# Antibody contacts on the helices and loops of a Crp/Fnr regulator

A tyrosine on the target's first helix meets a phenylalanine and a proline from the starting antibody's light chain. The target is a Crp/Fnr family transcriptional regulator from Flavobacteriaceae, and the binder is an antibody Fv. All structures and binding effects here are predictions, not measurements, and may be mistaken.

Target sequence: MKNLIKYAIKYGLSEDLIQEINLNGKQIEIKKNENILNVGEHSKYIYIVIKGGFISQYFDDNKSKFRTTSFHIDNYHPFMTQPESYFSKKPSDTQIKAFKNSQVIEFHRNTIEKLSLKHKSFDKFCNTHIIEALIFINQIKSKLIGLPKDKLYDYLLEEHGPITKNVPSKYIAEFMGVTPQWLSKIKRTS

Starting design: VH: QVQLVQSGAEVKKPGSSVKVSCKASGGTFSKSFIHWVRQAPGQGLEYLGYINFADSNTNYNEKFKGRVTITADKSTSTAYMELSSLRSEDTAVYYCARDDLGLLPNPLAYWGQGTMVTVSS VL: DVVMTQSPLSLPVTLGQPASISCRSSQSVRFPYGSLKLYWFQQRPGQSPRRLIYKASNRDSGVPDRFSGSGSGTDFTLKISRVEAEDVGVYYCMQDLFLPFTFGQGTKLEIK

A model of the two together, with the target as the first chain:
């Protein structure tokens, strides 16, 4: 949370705007292993992870189990939504689950639109984050496709340490497309 | 292309104030930040603060204990930095700088020529 | 404040030889995601600073390809593959992750 506030101030958010954001957000606690979004639900919200972390998962019908596709962690990747559901107003094909006890601030879509129309600095801040998220997603996708799995883990460790430090190994293994046993072996030889 | 032209050198007495201007030309400044950085003779660079042209919001380095004020005149595309209660250690070249022209702003891409402020008794 | 520490502070180099300047931050300048908030500037004698490198490794337009930046988290390097006479000046690293923006002490590059 501290890093996000300092980051927002760097992008020109005033003290008055920070106070207005606090008044318009709803703080919610989510227990470990509970979903904040279920498959089939409509996501109308942007969440900011202020403590803890979440994984996004889809259900792989062919293997009858969930697979992890992304991570949202305080002080690293704190902005969270299901983009297709949020922007296109369709039912979500993924769930979002807390991997540890977590706290978020919830903002309804209408609140975000109101703040963006009222405050040019908020609008610019949101646009900057969307662009940074897109760049991040593209970079990590390229590594997922292009790196051997042992080099992929080295990449995560070196460039995305908050994932390897905070996320349970089983979800990292799901993300990488490897078994937990394989991942344990790689950790010992890295 | 993008140019930042600053006001001329000034000689000031301790306890007085100085106001340095920075006129921007070329490019679009309506959503830009103008930053102020100083450099004492023979010393490194020190950040003072910014103004956001979009809403005139400012932020200042706490080191200056409220002595710095940054303002903007959008009609003339000019930013101003005023430093009050001048001391001899405020003798420095004062620079304005702005972010680049991309969608993701990266700061301090374009620099003014600098304004020498000399504080002497 | 994030403290930026450069080494060496003085760097005499023979023309045509490589040069390397190190910069260390007191905390990671990586946020959000993998974005590195680290920049390199060149200040030639009597001139304003000029940005060379943004986001740790990206050369600004017009910067010769003999300049390169690298690093991760807290440790960063600016390299000049072959020093030319026009490279004389002082080089600064800077972080813009948190306000105030902070600079390293500077590295004065001189020709032997």
């Amino acid at each position: 949370m501290k890093n996000l506030i300092k980051y927002a101030i760097k992008y020109g958010l005033s003290e008055d705007l920070i106070q207005e954001i606090n008044l318009n957000g709803k703080q919610i606690e989510i227990k470990k292993n509970e979903n904040i979004l279920n498959v089939g639900e409509h996501s109308k919200y942007i969440y900011i992870v202020i403590k803890g972390g979440f994984i996004s998962q889809y259900f792989d019908d062919n293997k009858s189990k969930f697979r992890t596709t992304s991570f949202h962690i305080d002080n690293y990747h704190p902005f969270m939504t299901q983009p297709e559901s949020y922007f296109s107003k369709k039912p979500s094909d993924t769930q979002i689950k807390a991997f540890k006890n977590s706290q978020v601030i919830e903002f309804h879509r209408n609140t975000i639109e109101k703040l963006s129309l009222k405050h040019k600095s908020f609008d610019k801040f949101c646009n900057t984050h969307i662009i940074e998220a897109l760049i991040f997603i593209n970079q990590i996708k390229s590594k997922l496709i292009g790196l051997p799995k042992d080099k992929l883990y080295d990449y995560l460790l070196e460039e995305h340490g908050p994932i390897t430090k905070n996320v349970p190994s089983k979800y990292i293994a799901e993300f990488m497309g490897v078994t937990p046993q394989w991942l344990s072996k790689i950790k010992r030889t890295s | 292309q993008v140019q930042l032209v600053q006001s001329g050198a000034e000689v000031k007495k301790p306890g007085s104030s100085v106001k340095v201007s920075c006129k921007a030309s070329g490019g679009t400044f309506s959503k830009s930040f103008i930053h102020w950085v100083r450099q004492a003779p023979g010393q490194g660079l020190e950040y003072l603060g910014y103004i956001n042209f979009a809403d005139s919001n400012t932020n200042y380095n706490e080191k200056f204990k409220g002595r710095v004020t940054i303002t903007a005149d959008k009609s003339t595309s000019t930013a101003y930095m005023e430093l009050s209660s001048l001391r001899s250690e405020d003798t420095a070249v004062y620079y304005c700088a702005r972010d680049d022209l991309g969608l993701l702003p990266n700061p301090l891409a374009y620099w003014g020529q600098g304004t020498m402020v000399t504080v002497s008794s | 404040d994030v403290v930026m520490t450069q080494s060496p502070l003085s760097l005499p180099v023979t023309l045509g030889q490589p040069a390397s300047i190190s910069c260390r931050s007191s905390q990671s300048v990586r946020f959000p995601y993998g974005s590195l908030k680290l920049y390199w500037f060149q200040q030639r004698p009597g001139q304003s600073p000029r940005r060379l490198i943004y986001k740790a490794s990206n050369r600004d337009s017009g910067v010769p390809d003999r300049f390169s930046g690298s690093g991760s988290g807290t440790d960063f390097t600016l390299k000049i593959s072959r020093v030319e006479a026009e490279d004389v000046g002082v080089y600064y690293c800077m972080q813009d992750l948190f306000l105030p923006f902070t600079f390293g002490q500077g590295t004065k590059l001189e020709i032997k």

Numbering runs sequentially along each chain, not by an antibody scheme. Binder residues are marked heavy-chain or light-chain, and all others belong to the target. Each trial is compared with the baseline, the best design so far.

## CDR-L1 and CDR-H2 around the first helix

Trial 1, light-chain Gly34Pro in CDR-L1, is predicted to strengthen binding. The glycine only grazes the target, whereas proline rests against Tyr76, Phe136 and His160. Nearby, light-chain Pro32 gains a backbone hydrogen bond with His77, although another to Tyr76 and salt bridges to Lys10 and Glu132 disappear. The ring probably helps by adding nonpolar surface and restraining the loop. This becomes the baseline.

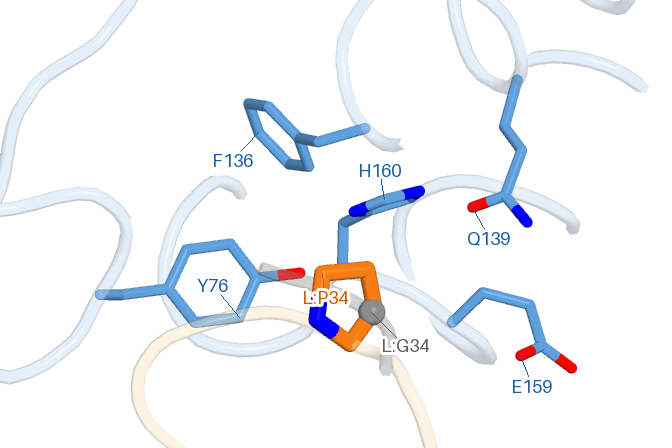
Light-chain Gly34Pro, with the old residue gray, the new one orange, and target residues including Tyr76, Phe136 and His160 blue. Throughout, dashed lines are the polar contacts of just the one model drawn; the text follows the consensus of the predictions, so the two can differ.

In trial 2, heavy-chain Tyr50Ser in CDR-H2 leaves predicted binding about level. Serine gives up the tyrosine's hydrogen bond to the Ile9 backbone and its packing against Gly12, which suggests that those contacts contribute little. The baseline stays.

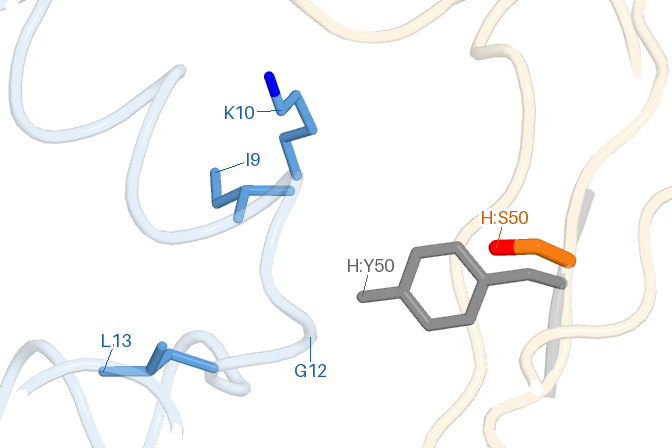
Heavy-chain Tyr50Ser beside target Ile9, Lys10 and Gly12.

Trial 3 combines heavy-chain Asp55Tyr + light-chain Phe101Asp and is predicted to weaken binding sharply. In the baseline, the aspartate brushes Ser121 and the CDR-L3 phenylalanine lies against Lys10. The variant cannot be placed reliably on the target. Added bulk or lost packing could be responsible, but the mutations cannot be separated.

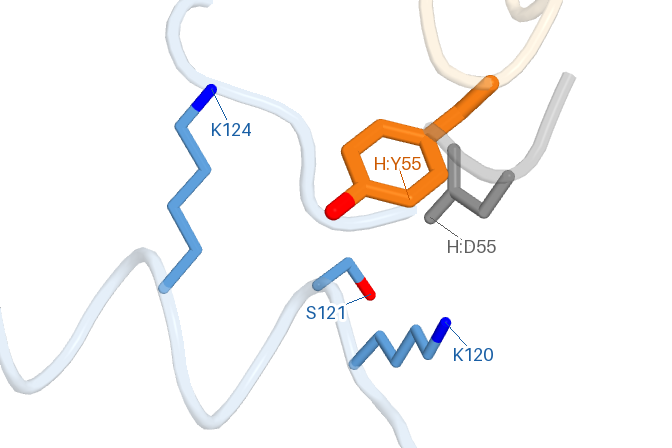
Heavy-chain Asp55Tyr near target Lys120, Ser121 and Lys124.

With light-chain Phe31Gln + Tyr33Thr, trial 4 is predicted to weaken binding greatly. The original phenylalanine touches Asn3, Leu4, Tyr7 and Asn75, while the tyrosine lies between His77 and the helix bearing Glu132 and Phe136. Smaller polar side chains probably cannot cover these surfaces, and no dependable bound arrangement emerges.

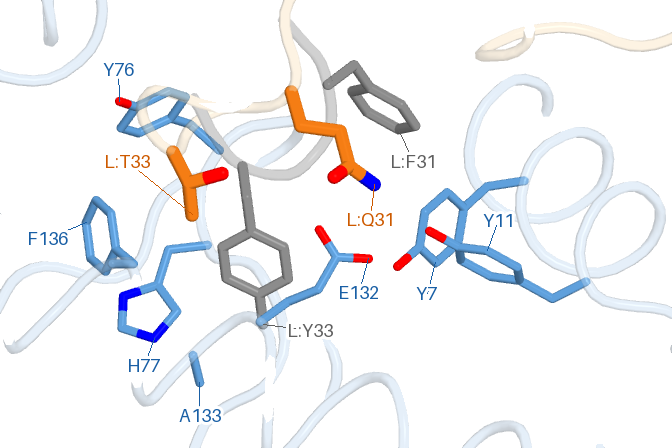
Light-chain Phe31Gln + Tyr33Thr laid onto the baseline pose, with target Tyr7, His77, Glu132 and Phe136.

Trial 5, heavy-chain Asp55Glu + light-chain Pro32Ser + Leu36Asn, is predicted to weaken binding. The longer glutamate hydrogen-bonds to Lys120 and Ser121, and light-chain position 36 makes no lasting contact either way. Serine hydrogen-bonds to Tyr7 and touches Phe79, but loses proline's packing against Tyr7 and Pro78 and the backbone bond to His77. The new polar contacts apparently fail to repay those losses.

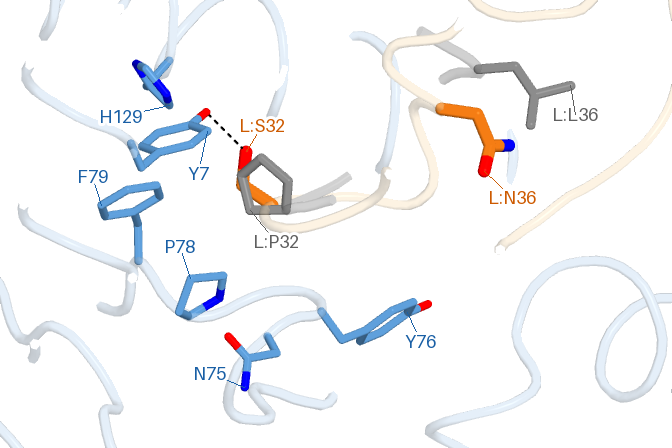
Light-chain Pro32Ser + Leu36Asn with target Tyr7, Pro78 and Phe79.

For trial 6, light-chain Arg30Gly + Tyr33Phe + Leu97Ile, the prediction is much weaker binding. The mutations remove the arginine that pairs with Glu159, take the hydroxyl from the ring beside His77, and reshape a residue that skims Lys10. Losing the salt bridge is a plausible cause, but the variant's placement is too uncertain to tell.

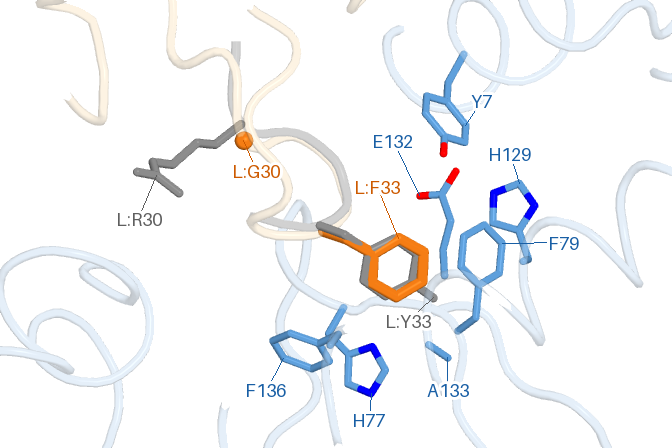
Light-chain Arg30Gly + Tyr33Phe with target His77, Glu132 and Phe136.

## The heavy-chain loops and the CDR-L1 rings

Trial 7 introduces heavy-chain Tyr50Phe + Asn59Ile + Pro105Leu, with essentially no change in predicted binding. The new residues still touch Gly12, Ile9 and Tyr11, respectively, so these positions seem tolerant of nonpolar replacements. The tyrosine's hydrogen bond to Ile9 again looks dispensable. The mutations are not kept.

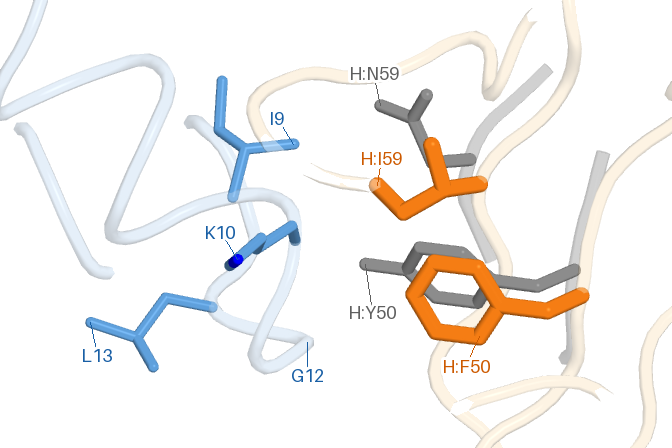
Heavy-chain Tyr50Phe + Asn59Ile beside target Ile9, Lys10 and Gly12.

Heavy-chain Leu103Val + Pro105Thr + light-chain Tyr33Ile, trial 8, is predicted to weaken binding severely. The original CDR-H3 residues meet Ile131 and Tyr11, and the variant has no trustworthy pose. Isoleucine may be a poor substitute for a flat ring between His77 and Phe136, though the heavy-chain mutations could also contribute.

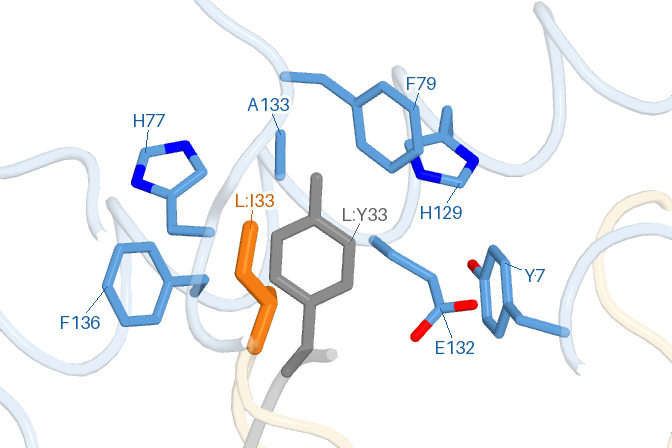
Light-chain Tyr33Ile laid onto the baseline pose, among target His77, Glu132 and Phe136.

Trial 9, light-chain Phe31His, is predicted to weaken binding drastically. This one mutation is enough to leave the antibody without a reliable placement. Histidine keeps a ring but is smaller and more polar, suggesting that the patch around Leu4 and Tyr7 prefers a larger nonpolar face.

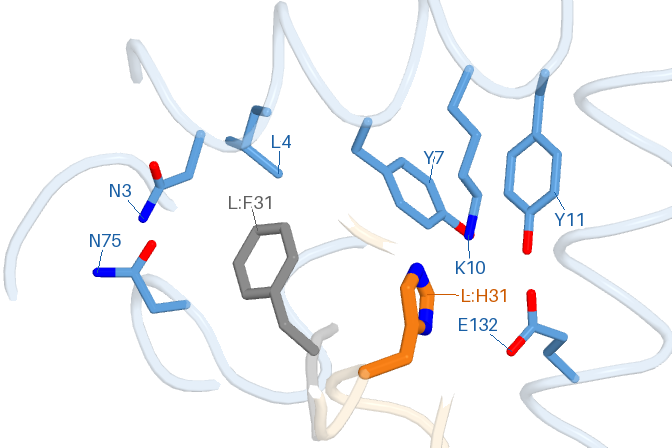
Light-chain Phe31His laid onto the baseline pose, near target Leu4, Tyr7 and Asn75.

## The Tyr7 patch and the Ser121 helix

In trial 10, heavy-chain Asn52Phe + light-chain Pro32Phe is predicted to strengthen binding. The heavy-chain phenylalanine reaches Lys120, Ser121 and Lys124, where asparagine makes no lasting contact. The light-chain phenylalanine keeps proline's partners, extends to Leu4, Asn75 and Phe79, and adds a backbone hydrogen bond with Asn75. Both rings plausibly fill unused space, though this trial cannot divide the credit. Both enter the baseline.

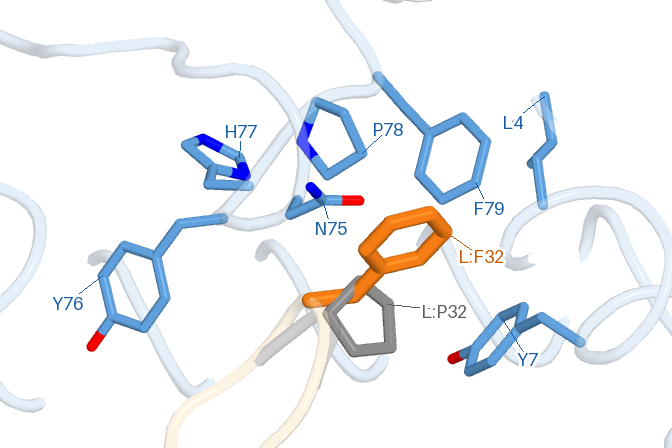
Light-chain Pro32Phe among target Leu4, Tyr7, Asn75, Pro78 and Phe79.

Trial 11, heavy-chain Asp55Glu + light-chain Phe32Ser + Pro34Gly, is predicted to weaken binding greatly. Glutamate reproduces the aspartate's contacts with Lys120 and Ser121, so suspicion falls on CDR-L1. There, serine keeps only Phe79 of the ring's packing partners and shifts its backbone bonding to Tyr76, while glycine gives up the fit against Phe136 and His160.

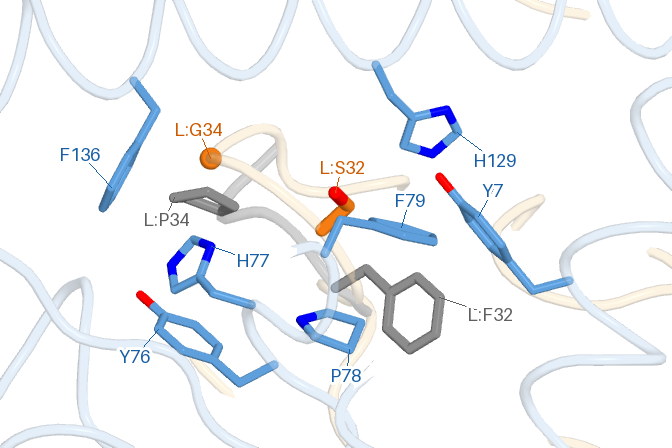
Light-chain Phe32Ser + Pro34Gly with target Tyr7, Tyr76, Phe79 and Phe136.

## Around Lys6 and Lys124

Trial 12 brings heavy-chain Lys31Asp + light-chain Leu36Lys + Phe98Glu and is predicted to strengthen binding. In CDR-L3, glutamate replaces packing against Asn3 and Lys6 with a salt bridge to Lys6. In CDR-H1, aspartate keeps the backbone hydrogen bond to Lys124 but loses the lysine's salt bridge to Asp123. Light-chain Lys36 has no steady partner on the target. Acids may suit these lysine-rich helices, although no mutation is isolated. All three are carried forward.

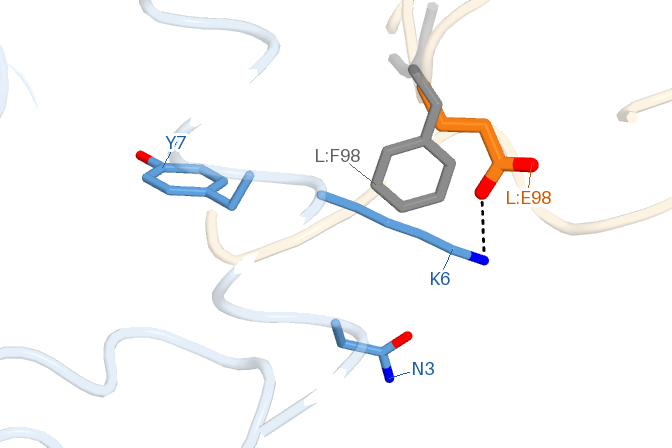
Light-chain Phe98Glu beside target Asn3, Lys6 and Tyr7.

Heavy-chain Phe52Ser, trial 13, is predicted to weaken binding. Serine loses the ring's contacts with Gly12, Ser121 and Lys124, and heavy-chain Asn57 no longer hydrogen-bonds to Ser121. This comparison isolates the phenylalanine, which probably helps by spanning the gap between the target's loop and helix.

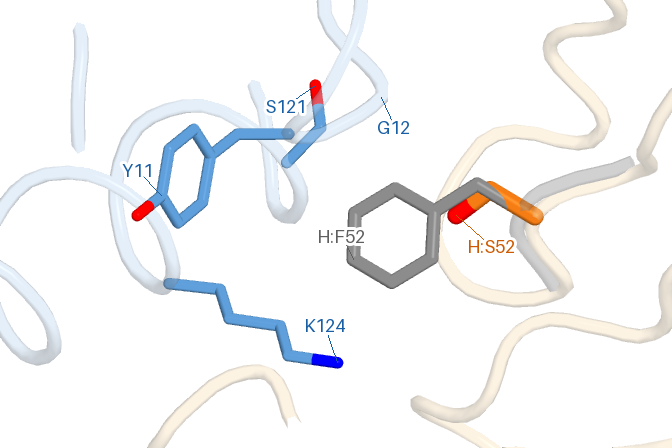
Heavy-chain Phe52Ser near target Gly12, Ser121 and Lys124.

## CDR-L1 between Asn75 and Glu132

Trial 14, heavy-chain Asp31Leu + light-chain Phe31Tyr + Tyr33Asn, is predicted to weaken binding. Leucine keeps the backbone bond to Lys124 and adds contact with Lys120. The new tyrosine hydrogen-bonds to Asn3 and Asn75 but leaves Tyr7. Asparagine bonds to Glu132 while surrendering the old ring's contacts with His77, Phe79 and Phe136. Lost aromatic packing probably outweighs the new hydrogen bonds.

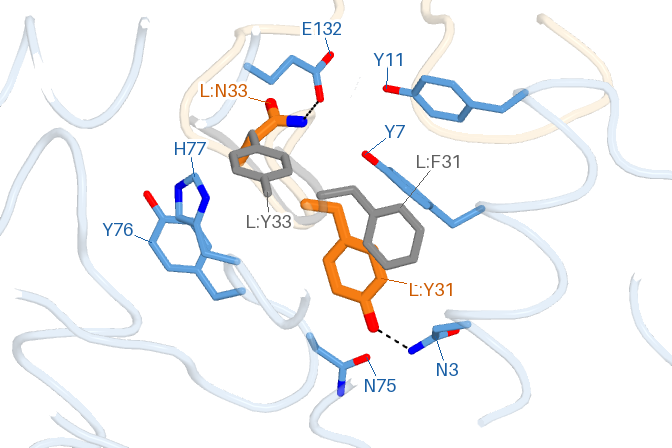
Light-chain Phe31Tyr + Tyr33Asn with target Asn3, Tyr7, Asn75 and Glu132.

In trial 15, light-chain Phe32Ser + Pro34Gly + Glu98Leu is predicted to weaken binding sharply. Serine trades the ring's broad packing for a hydrogen bond to Glu132, glycine merely grazes Tyr76, and leucine touches Lys6 without pairing with its charge. The two CDR-L1 mutations also occur in trial 11, with a similarly large loss, making them the likelier cause.

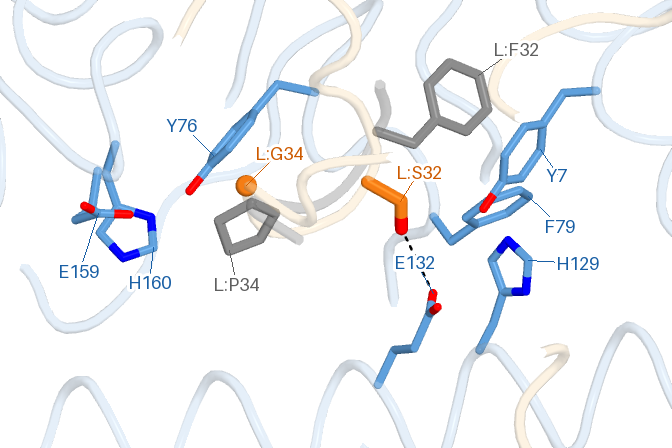
Light-chain Phe32Ser + Pro34Gly near target Tyr7, Tyr76, Glu132 and His160.

## The whole interface

The best design is that of trial 12, predicted to bind far more strongly than the start and modelled with a confident interface. It carries heavy-chain Lys31Asp + Asn52Phe and light-chain Pro32Phe + Gly34Pro + Leu36Lys + Phe98Glu.

Final design: VH: QVQLVQSGAEVKKPGSSVKVSCKASGGTFSDSFIHWVRQAPGQGLEYLGYIFFADSNTNYNEKFKGRVTITADKSTSTAYMELSSLRSEDTAVYYCARDDLGLLPNPLAYWGQGTMVTVSS VL: DVVMTQSPLSLPVTLGQPASISCRSSQSVRFFYPSKKLYWFQQRPGQSPRRLIYKASNRDSGVPDRFSGSGSGTDFTLKISRVEAEDVGVYYCMQDLELPFTFGQGTKLEIK

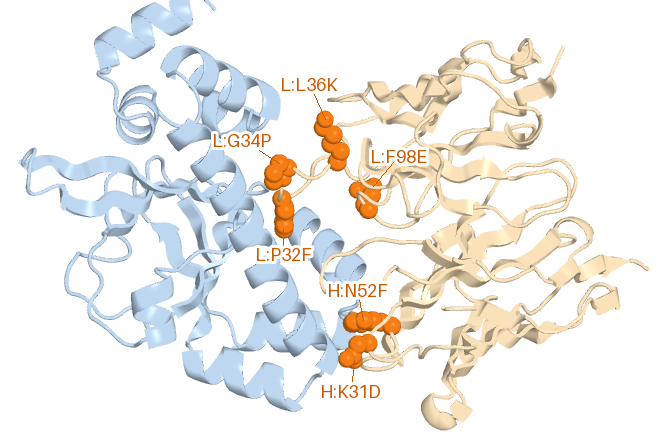
The final complex, with the target pale blue, the binder pale orange, and side chains that differ from the start as orange spheres.

The predictions favor a ring-rich CDR-L1 covering Tyr7, the Asn75 to Phe79 loop and Phe136. Single mutations support light-chain Phe31 and Pro34, while the case for light-chain Phe32 and Tyr33 rests on combined ones. Across the interface, they favor the large nonpolar ring of heavy-chain Phe52 against Gly12, Ser121 and Lys124.

More tentatively, they favor an acid at light-chain position 98 facing Lys6 and keeping light-chain Arg30 opposite Glu159. Heavy-chain position 50 tolerates serine or phenylalanine, and heavy-chain positions 59 and 105 accept nonpolar replacements without gain. The main thing to avoid is exchanging the CDR-L1 rings for small or polar residues, even when the replacements offer new hydrogen bonds.